The target is the protein component of bacterial ribonuclease P: MLAKDIKLSRKDNIREIIEKGTEIRSSYFVIKISPSDSDHTKFAVVVSSKISKKAVERNKLRRRIYEIIRLNLNKFSIEPAEKIVILTRSRAISASYKTLENELIKIL

The starting binder is a 72-residue minibinder: QEEEEEELESLFLLYYFLYNYYYAYATEGEAETEEEREEAREALAEIEEEMAQLSPETLRRFDELWDRYEAQ

Here is the predicted structure of the unmutated complex.
């Protein structure tokens, strides 16, 4: 399976996850978590259009976070399966890969 | 009062998340198909219509919340 297997689909009710999900805030992320009936956890990564004026930077950050998630799935304490929406805060744009990786492993 | 501020912040976060989620699909290449892109454009339009029903004061408060969120 490819990277898409970890992404929430358009069929998932993103609005409901954001409205009703449990909220976790950190220096780099705001995270919303809801229970899932599926057999594995799925994620949506949201990068604010106001964090950077350059779409290239926003796309790069978004892809970097998905890569961190995919490579560290075995390290997250996620049972049962969940639907997770991750919003980046502005500090994430200038953070190193390692900093973001460590923060996600700590939170998730 | 405090409950009103908490409700305002929750509403802000809802639209902040939703807008930026669909914006990436509609305009920044996150969509892999034209169908996904069109669905995201429709979702953005719905979000914009919902926000247009908010008072100018509420929308100004969203800008203030945005600045505070970015400063943390």
């Amino acid at each position: 399976m490819l990277a898409k297997d970890i992404k929430l689909s358009r069929k998932d009710n993103i609005r409901e996850i954001i409205e009703k999900g449990t909220e976790i805030r950190s220096s780099y992320f705001v995270i919303k978590i809801s229970p899932s009936d599926s057999d594995h956890t799925k994620f949506a990564v949201v990068v604010s259009s106001k964090i950077s004026k350059k779409a290239v930077e926003r796309n790069k950050l978004r892809r970097r976070i998905y890569e961190i998630i995919r490579l560290n799935l075995n390290k997250f304490s996620i049972e049962p399966a969940e639907k997770i929406v991750i919003l980046t805060r502005s500090r994430a744009i200038s953070a190193s890969y390692k900093t973001l990786e460590n923060e996600l492993i700590k939170i998730l | 009062q405090e409950e009103e501020e908490e409700e305002l912040e929750s509403l802000f976060l809802l639209y902040y998340f939703l807008y930026n989620y669909y914006y990436a699909y509609a305009t920044e290449g996150e969509a892999e198909t034209e169908e996904e892109r069109e669905e995201a454009r429709e979702a953005l339009a719905e979000i914009e219509e919902e926000m247009a029903q908010l008072s100018p004061e509420t929308l100004r408060r969203f800008d203030e919340l945005w600045d505070r969120y970015e400063a943390q």

The site pairs a nonpolar patch, including target Ile14, Ile18, Val30, Val46, Val85 and Leu87, with basic residues such as Arg10, Lys50, Arg58 and Arg62. The binder's first helix lies across the patch, while the following loop and the other two helices reach the polar surroundings.

All structures and binding effects here are computed, and none has been tested by experiment. Each variant is made from and compared with the template, the best design so far.

What happens to binding when the binder carries N20G and E36Q? Predicted binding stays about level, and the template is unchanged. Binder Asn20 rests against target Ser48 and hydrogen-bonds to Ser49, whereas glycine makes no lasting contact. Gln36 gives up only a faint touch on target Arg10. The pose shifts and binder Tyr16 and Phe17 find new contacts, which may offset the losses.

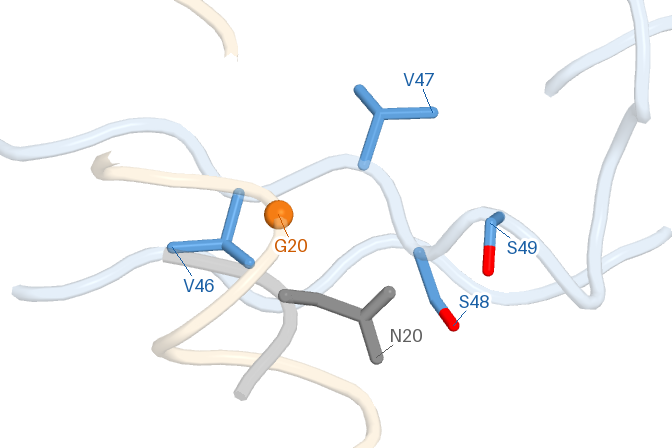
N20G beside target Ser48 and Ser49, with the old side chain in gray, the new residue in orange and target residues in blue. Here and below, any dashes link polar atoms that lie close in one sampled model; the text follows the consensus of the predictions, so the two can differ.

Is A24D with E32L bad news for binding? Yes, binding is predicted to suffer. Binder Asp24 gains salt bridges to target Arg58 and Arg62, which alanine cannot make. Leu32, however, abandons the glutamate's salt bridge to target Lys4 and leans on Arg10, while binder Tyr16 loses target Ser48. Added charge pairs evidently do not guarantee a better design, though either substitution could be responsible.

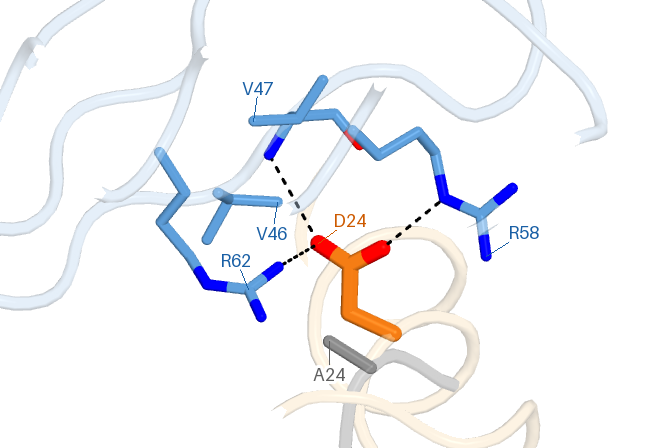
A24D near target Arg58 and Arg62.

True or false: Y21L, E36Q and D63H together make a weaker binder? True, in the prediction. Binder Tyr21 touches target Ile14, Ala44 and Val46, but the smaller leucine misses Ala44. Neither Gln36 nor His63 holds a contact, and binder Glu39 loses its salt bridge to target Arg10. Poorer filling of the nonpolar patch is a plausible cause, but it is not isolated here.

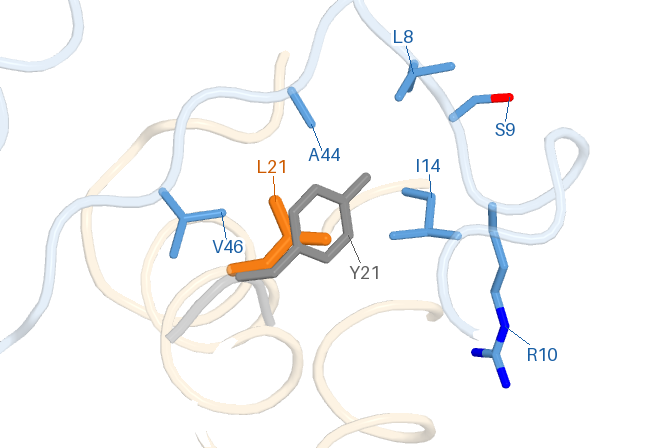
Y21L among target Ile14, Ala44 and Val46.

For the variant with E32K and E70Q, which way does binding move, if at all? Downward: modeled binding deteriorates. Binder Lys32 replaces an acid paired with target Lys4 and makes no stable contact. Gln70 keeps a backbone hydrogen bond to target Ser90 and meets Lys50, but loses the side-chain bond to Ser90. Both substitutions remove negative charge, which probably suits this basic surface poorly.

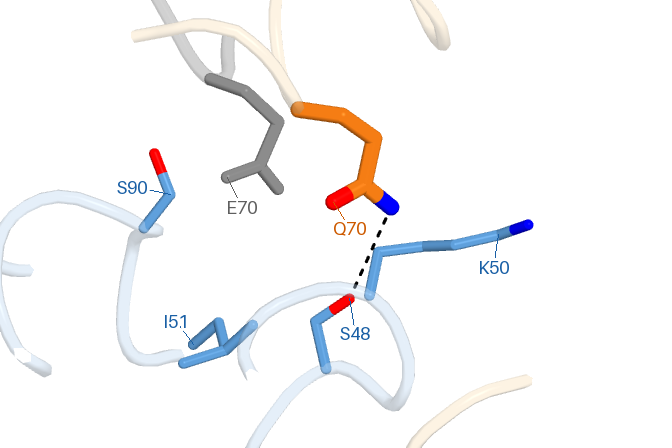
E70Q near target Lys50 and Ser90.

What happens to binding if we go with Q72R? It is expected to stay roughly the same, so the template stands. The binder's terminal glutamine hydrogen-bonds to target Arg89, while arginine instead lies against target Arg25, bringing like charges together. Nonpolar contacts are both gained and lost elsewhere, perhaps evening out.

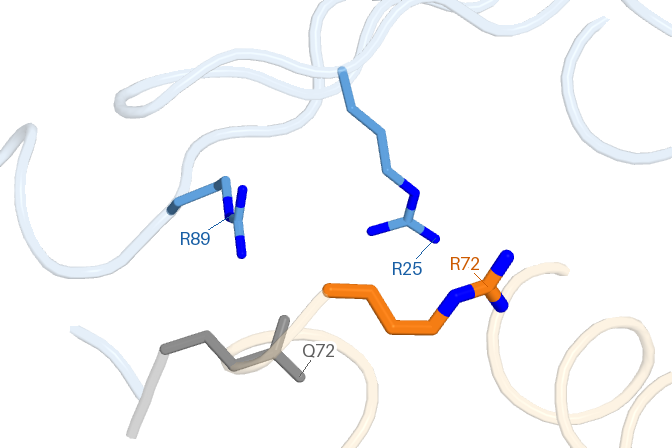
Q72R with target Arg25 and Arg89, the old binder laid onto the new pose.

If the variant with L14D, Y15R and E28I were made, would it lose its grip? Yes, its predicted grip loosens greatly, and no reliable binding arrangement emerges. In the template, binder Leu14 sits against target Ile18 and Glu19, Glu28 pairs with target Arg58 and Arg62, and Tyr15 has no regular partner. An acid at a nonpolar contact and a hydrocarbon among arginines both look mismatched, but their effects cannot be separated.

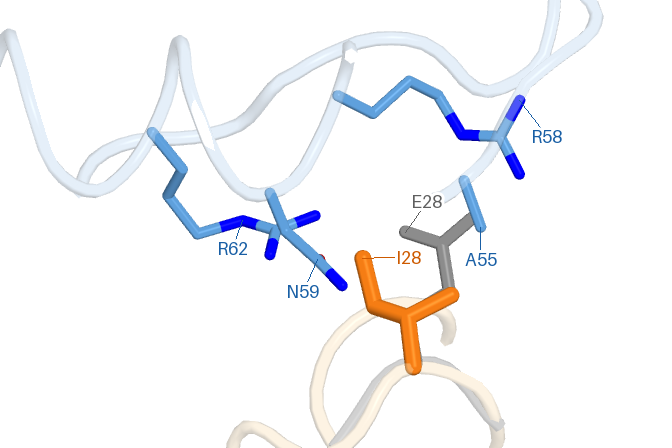
E28I near target Arg58, Asn59 and Arg62, the variant laid onto the template's pose.

How does binding respond when the binder carries E28D and Y69L? It probably improves, and this variant becomes the template. Binder Asp28, though shorter than glutamate, keeps the salt bridges to target Arg58 and Arg62 and the backbone hydrogen bond to Asn59. Leu69 retains the tyrosine's contact with target Val30 and adds a backbone bond to Arg89, while binder Glu70 and Gln72 lose hydrogen bonds. The gain belongs to the pair, and the contacts do not clearly explain it.

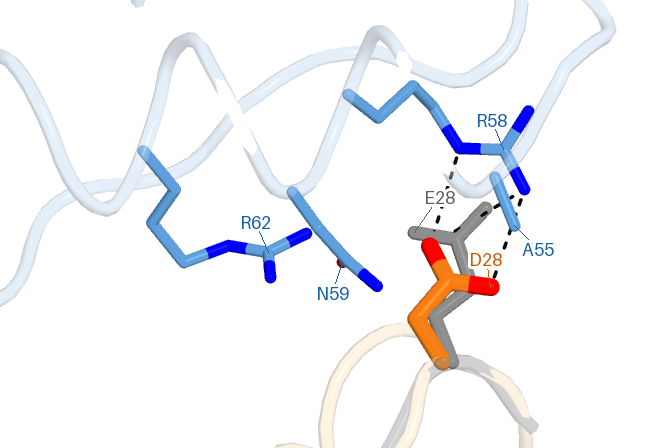
E28D with target Arg58, Asn59 and Arg62.

Is F17M bad news for binding? No, good news: computed binding rises, and Met17 joins the template. Like phenylalanine, this binder residue nestles against target Ile18, Lys32, Val85 and Leu87, although it no longer reaches Val30. Since no contact is added, a flexible nonpolar chain may simply fit the patch better than a rigid ring.

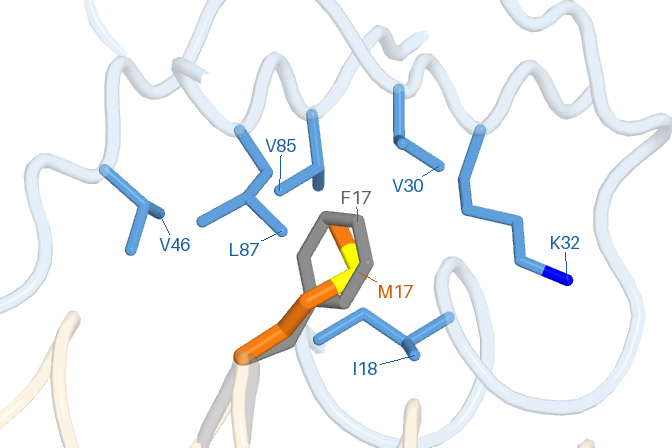
F17M among target Ile18, Val30, Lys32, Val85 and Leu87.

True or false: Y21F, E36D and E39A together weaken the binder? False; predicted binding barely shifts, and the template stays. Binder Phe21 keeps the tyrosine's nonpolar contacts and also touches target Arg10. Asp36 preserves the salt bridge that Glu36 now makes with that arginine, while Ala39 keeps contact but loses its charge pairing. The remaining acid and the closer ring may be enough for Arg10.

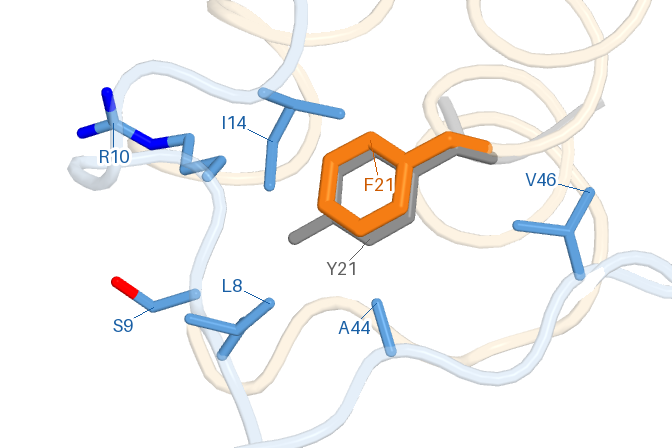
Y21F with target Arg10, Ile14, Ala44 and Val46.

In which direction, if any, do A24G, R41A and W66A move binding? Upward: the prediction improves, and all three enter the template. Binder position 24 still only grazes target Arg62, and position 41 stays out of contact. Ala66 touches target Lys50 as tryptophan did, while binder Asp67 gains a salt bridge to Lys50 and Glu70 reaches target Ile51. Removing the bulky ring may let the third helix settle closer, though no substitution can be credited alone.

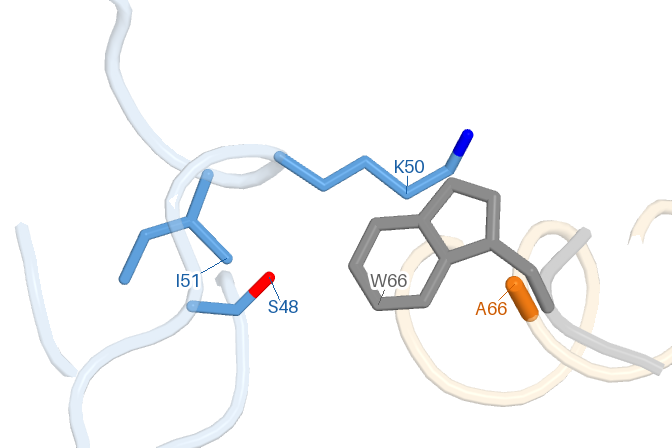
W66A beside target Ser48, Lys50 and Ile51.

What if we go with Y21F, E39Q and E70R? Modeled binding gets weaker. Binder Phe21 makes the same contacts as in the earlier, neutral variant, and Gln39 trades a salt bridge to target Arg10 for a hydrogen bond. Arg70 keeps only its backbone bond to target Ser90, and binder Ala66 and Asp67 lose target Lys50. Charge reversal near that lysine is the likeliest cause, as changes at 21 and 39 were tolerated before.

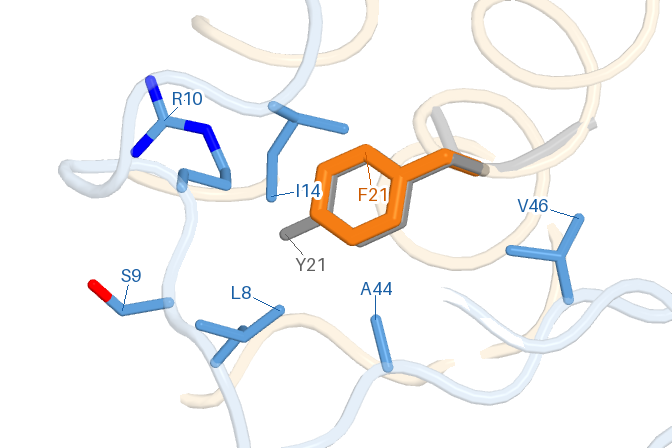
Y21F alongside target Arg10, Ile14 and Val46.

Would an E30D variant lose its grip on the target? Yes, its grip is predicted to loosen. Binder Glu30 forms a salt bridge with target Lys7, whereas the shorter aspartate pairs with Arg62. Binder Glu36 also loses its salt bridge to target Arg10. With charge unchanged, reach seems to matter here.

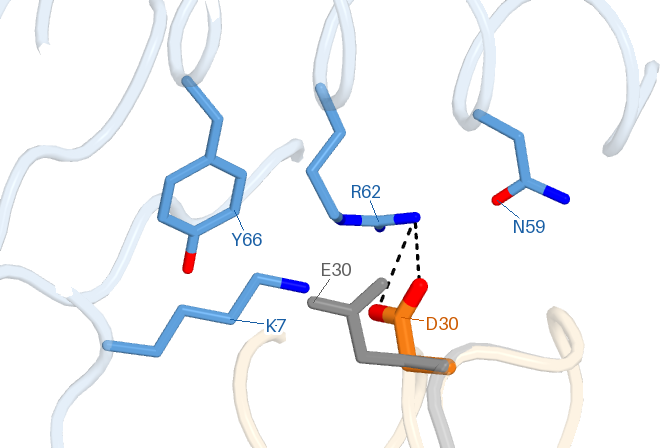
E30D near target Lys7 and Arg62.

What becomes of binding when the binder carries N20S and D28L? It probably deteriorates. Binder Ser20 keeps the asparagine's contacts with target Ser48 and Ser49. Leu28 merely rests against target Arg58, giving up the salt bridges and the backbone bond to Asn59. Binder Glu30 and Asp67 also lose their salt bridges. The missing acid at 28 is the more likely cause.

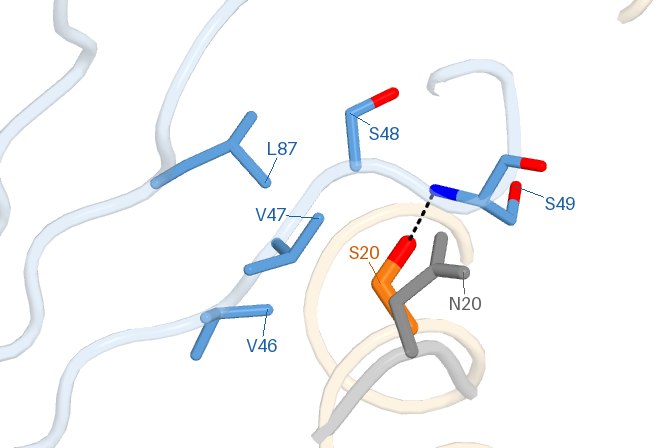
N20S beside target Ser48 and Ser49.

Is D67Q bad news for binding? No, the predicted effect is neutral, and the template keeps Asp67. Glutamine drops the salt bridge to target Lys50, while binder Tyr16 comes into contact with that lysine. This charge pair appears dispensable.

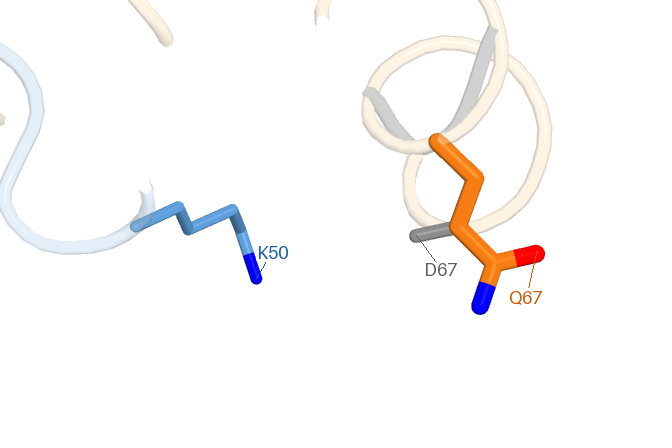
D67Q near target Lys50.

True or false: N20H makes a weaker binder? False; computed binding hardly moves, and the template keeps Asn20. Binder His20 adds hydrogen bonds to target Ser48 and Ser49, but binder Glu70 loses one to target Ser90. Together with the glycine variant, this suggests that position 20 is permissive.

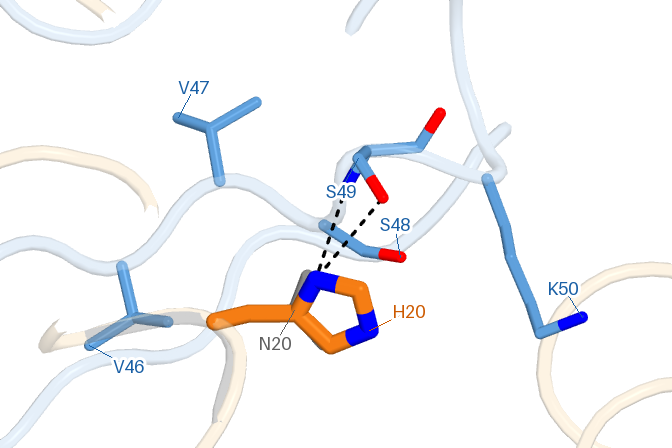
N20H with target Ser48, Ser49 and Lys50.

For the T33S variant, does binding go up, down or neither? Neither, by prediction, so the template stands. Threonine and serine at this binder loop position both stay clear of the target. Binder Glu36 loses its salt bridge to target Arg10 without evident cost.

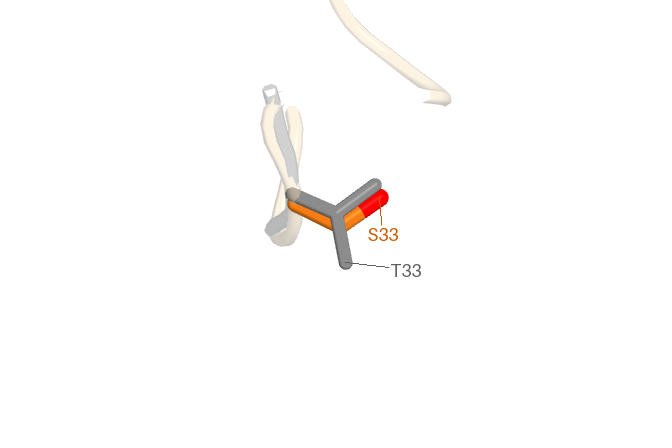
T33S, with no target residue close enough to be drawn.

What happens to binding with E32F? It is predicted to get far weaker, with no dependable model of the complex. Binder Glu32 only brushes target Lys4 in the template, so its contacts do not explain so large a drop. Leucine and lysine here also appeared in poorer variants, suggesting that the acid helps through overall charge or loop shape.

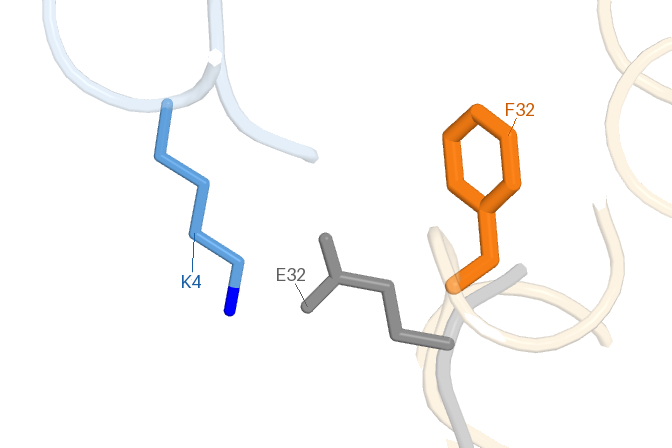
E32F near target Lys4, the variant laid onto the template's pose.

If L69T were made, would the binder lose its grip? Yes, the modeled grip loosens. Binder Thr69 keeps the backbone hydrogen bond to target Arg89 but loses leucine's packing against it, and binder Glu36 parts from target Arg10. A short polar side chain probably covers the arginine's hydrocarbon stem less well.

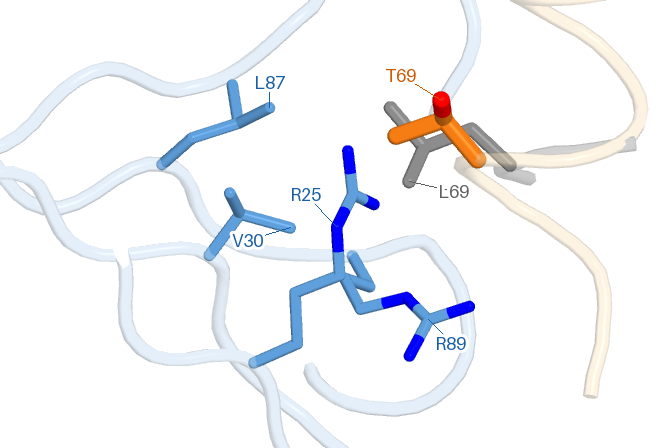
L69T near target Val30, Leu87 and Arg89.

What happens to binding when the binder carries L14K, M17E and D28S? Predicted binding deteriorates sharply, and no trustworthy bound structure is found. Charges replace binder Leu14 and Met17, which cover target Ile18, Val85 and Leu87 between them, while serine removes the acid facing target Arg58 and Arg62. Burying charge and losing salt bridges could each contribute.

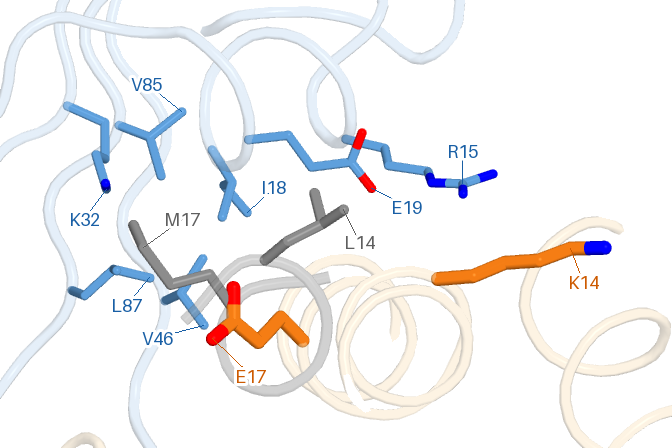
M17E and L14K near target Ile18, Glu19, Lys32, Val85 and Leu87.

The best design carries F17M, A24G, E28D, R41A, W66A and Y69L, and is predicted to bind far better than the start, with a confidently modeled interface: QEEEEEELESLFLLYYMLYNYYYGYATDGEAETEEEREEAAEALAEIEEEMAQLSPETLRRFDELADRLEAQ

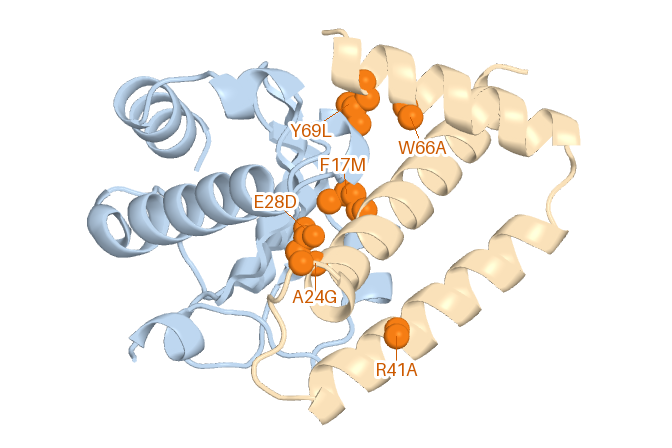
The whole final complex, with the target pale blue, the binder pale orange and side chains that differ from the start as orange spheres.

The predictions favor a nonpolar first helix over the target's hydrophobic patch: binder Leu14 and Leu18 against target Ile18, methionine rather than phenylalanine at 17, and an aromatic ring at 21. Around it they favor binder acids, with Asp28 facing target Arg58 and Arg62, the longer Glu30 reaching Lys7, Glu32 kept in the loop, an acid near Arg10, and Glu70 bonded to Ser90. In the third helix, leucine at 69 fares better than threonine, and alanine at 66 belongs to a favorable combination. Binder positions 20, 33 and 67 tolerate some change. The predictions argue against charges at 14 or 17, loss of the acid at 28 or 70, and hydrophobic or basic residues at 32, although much of that evidence comes from substitutions made together.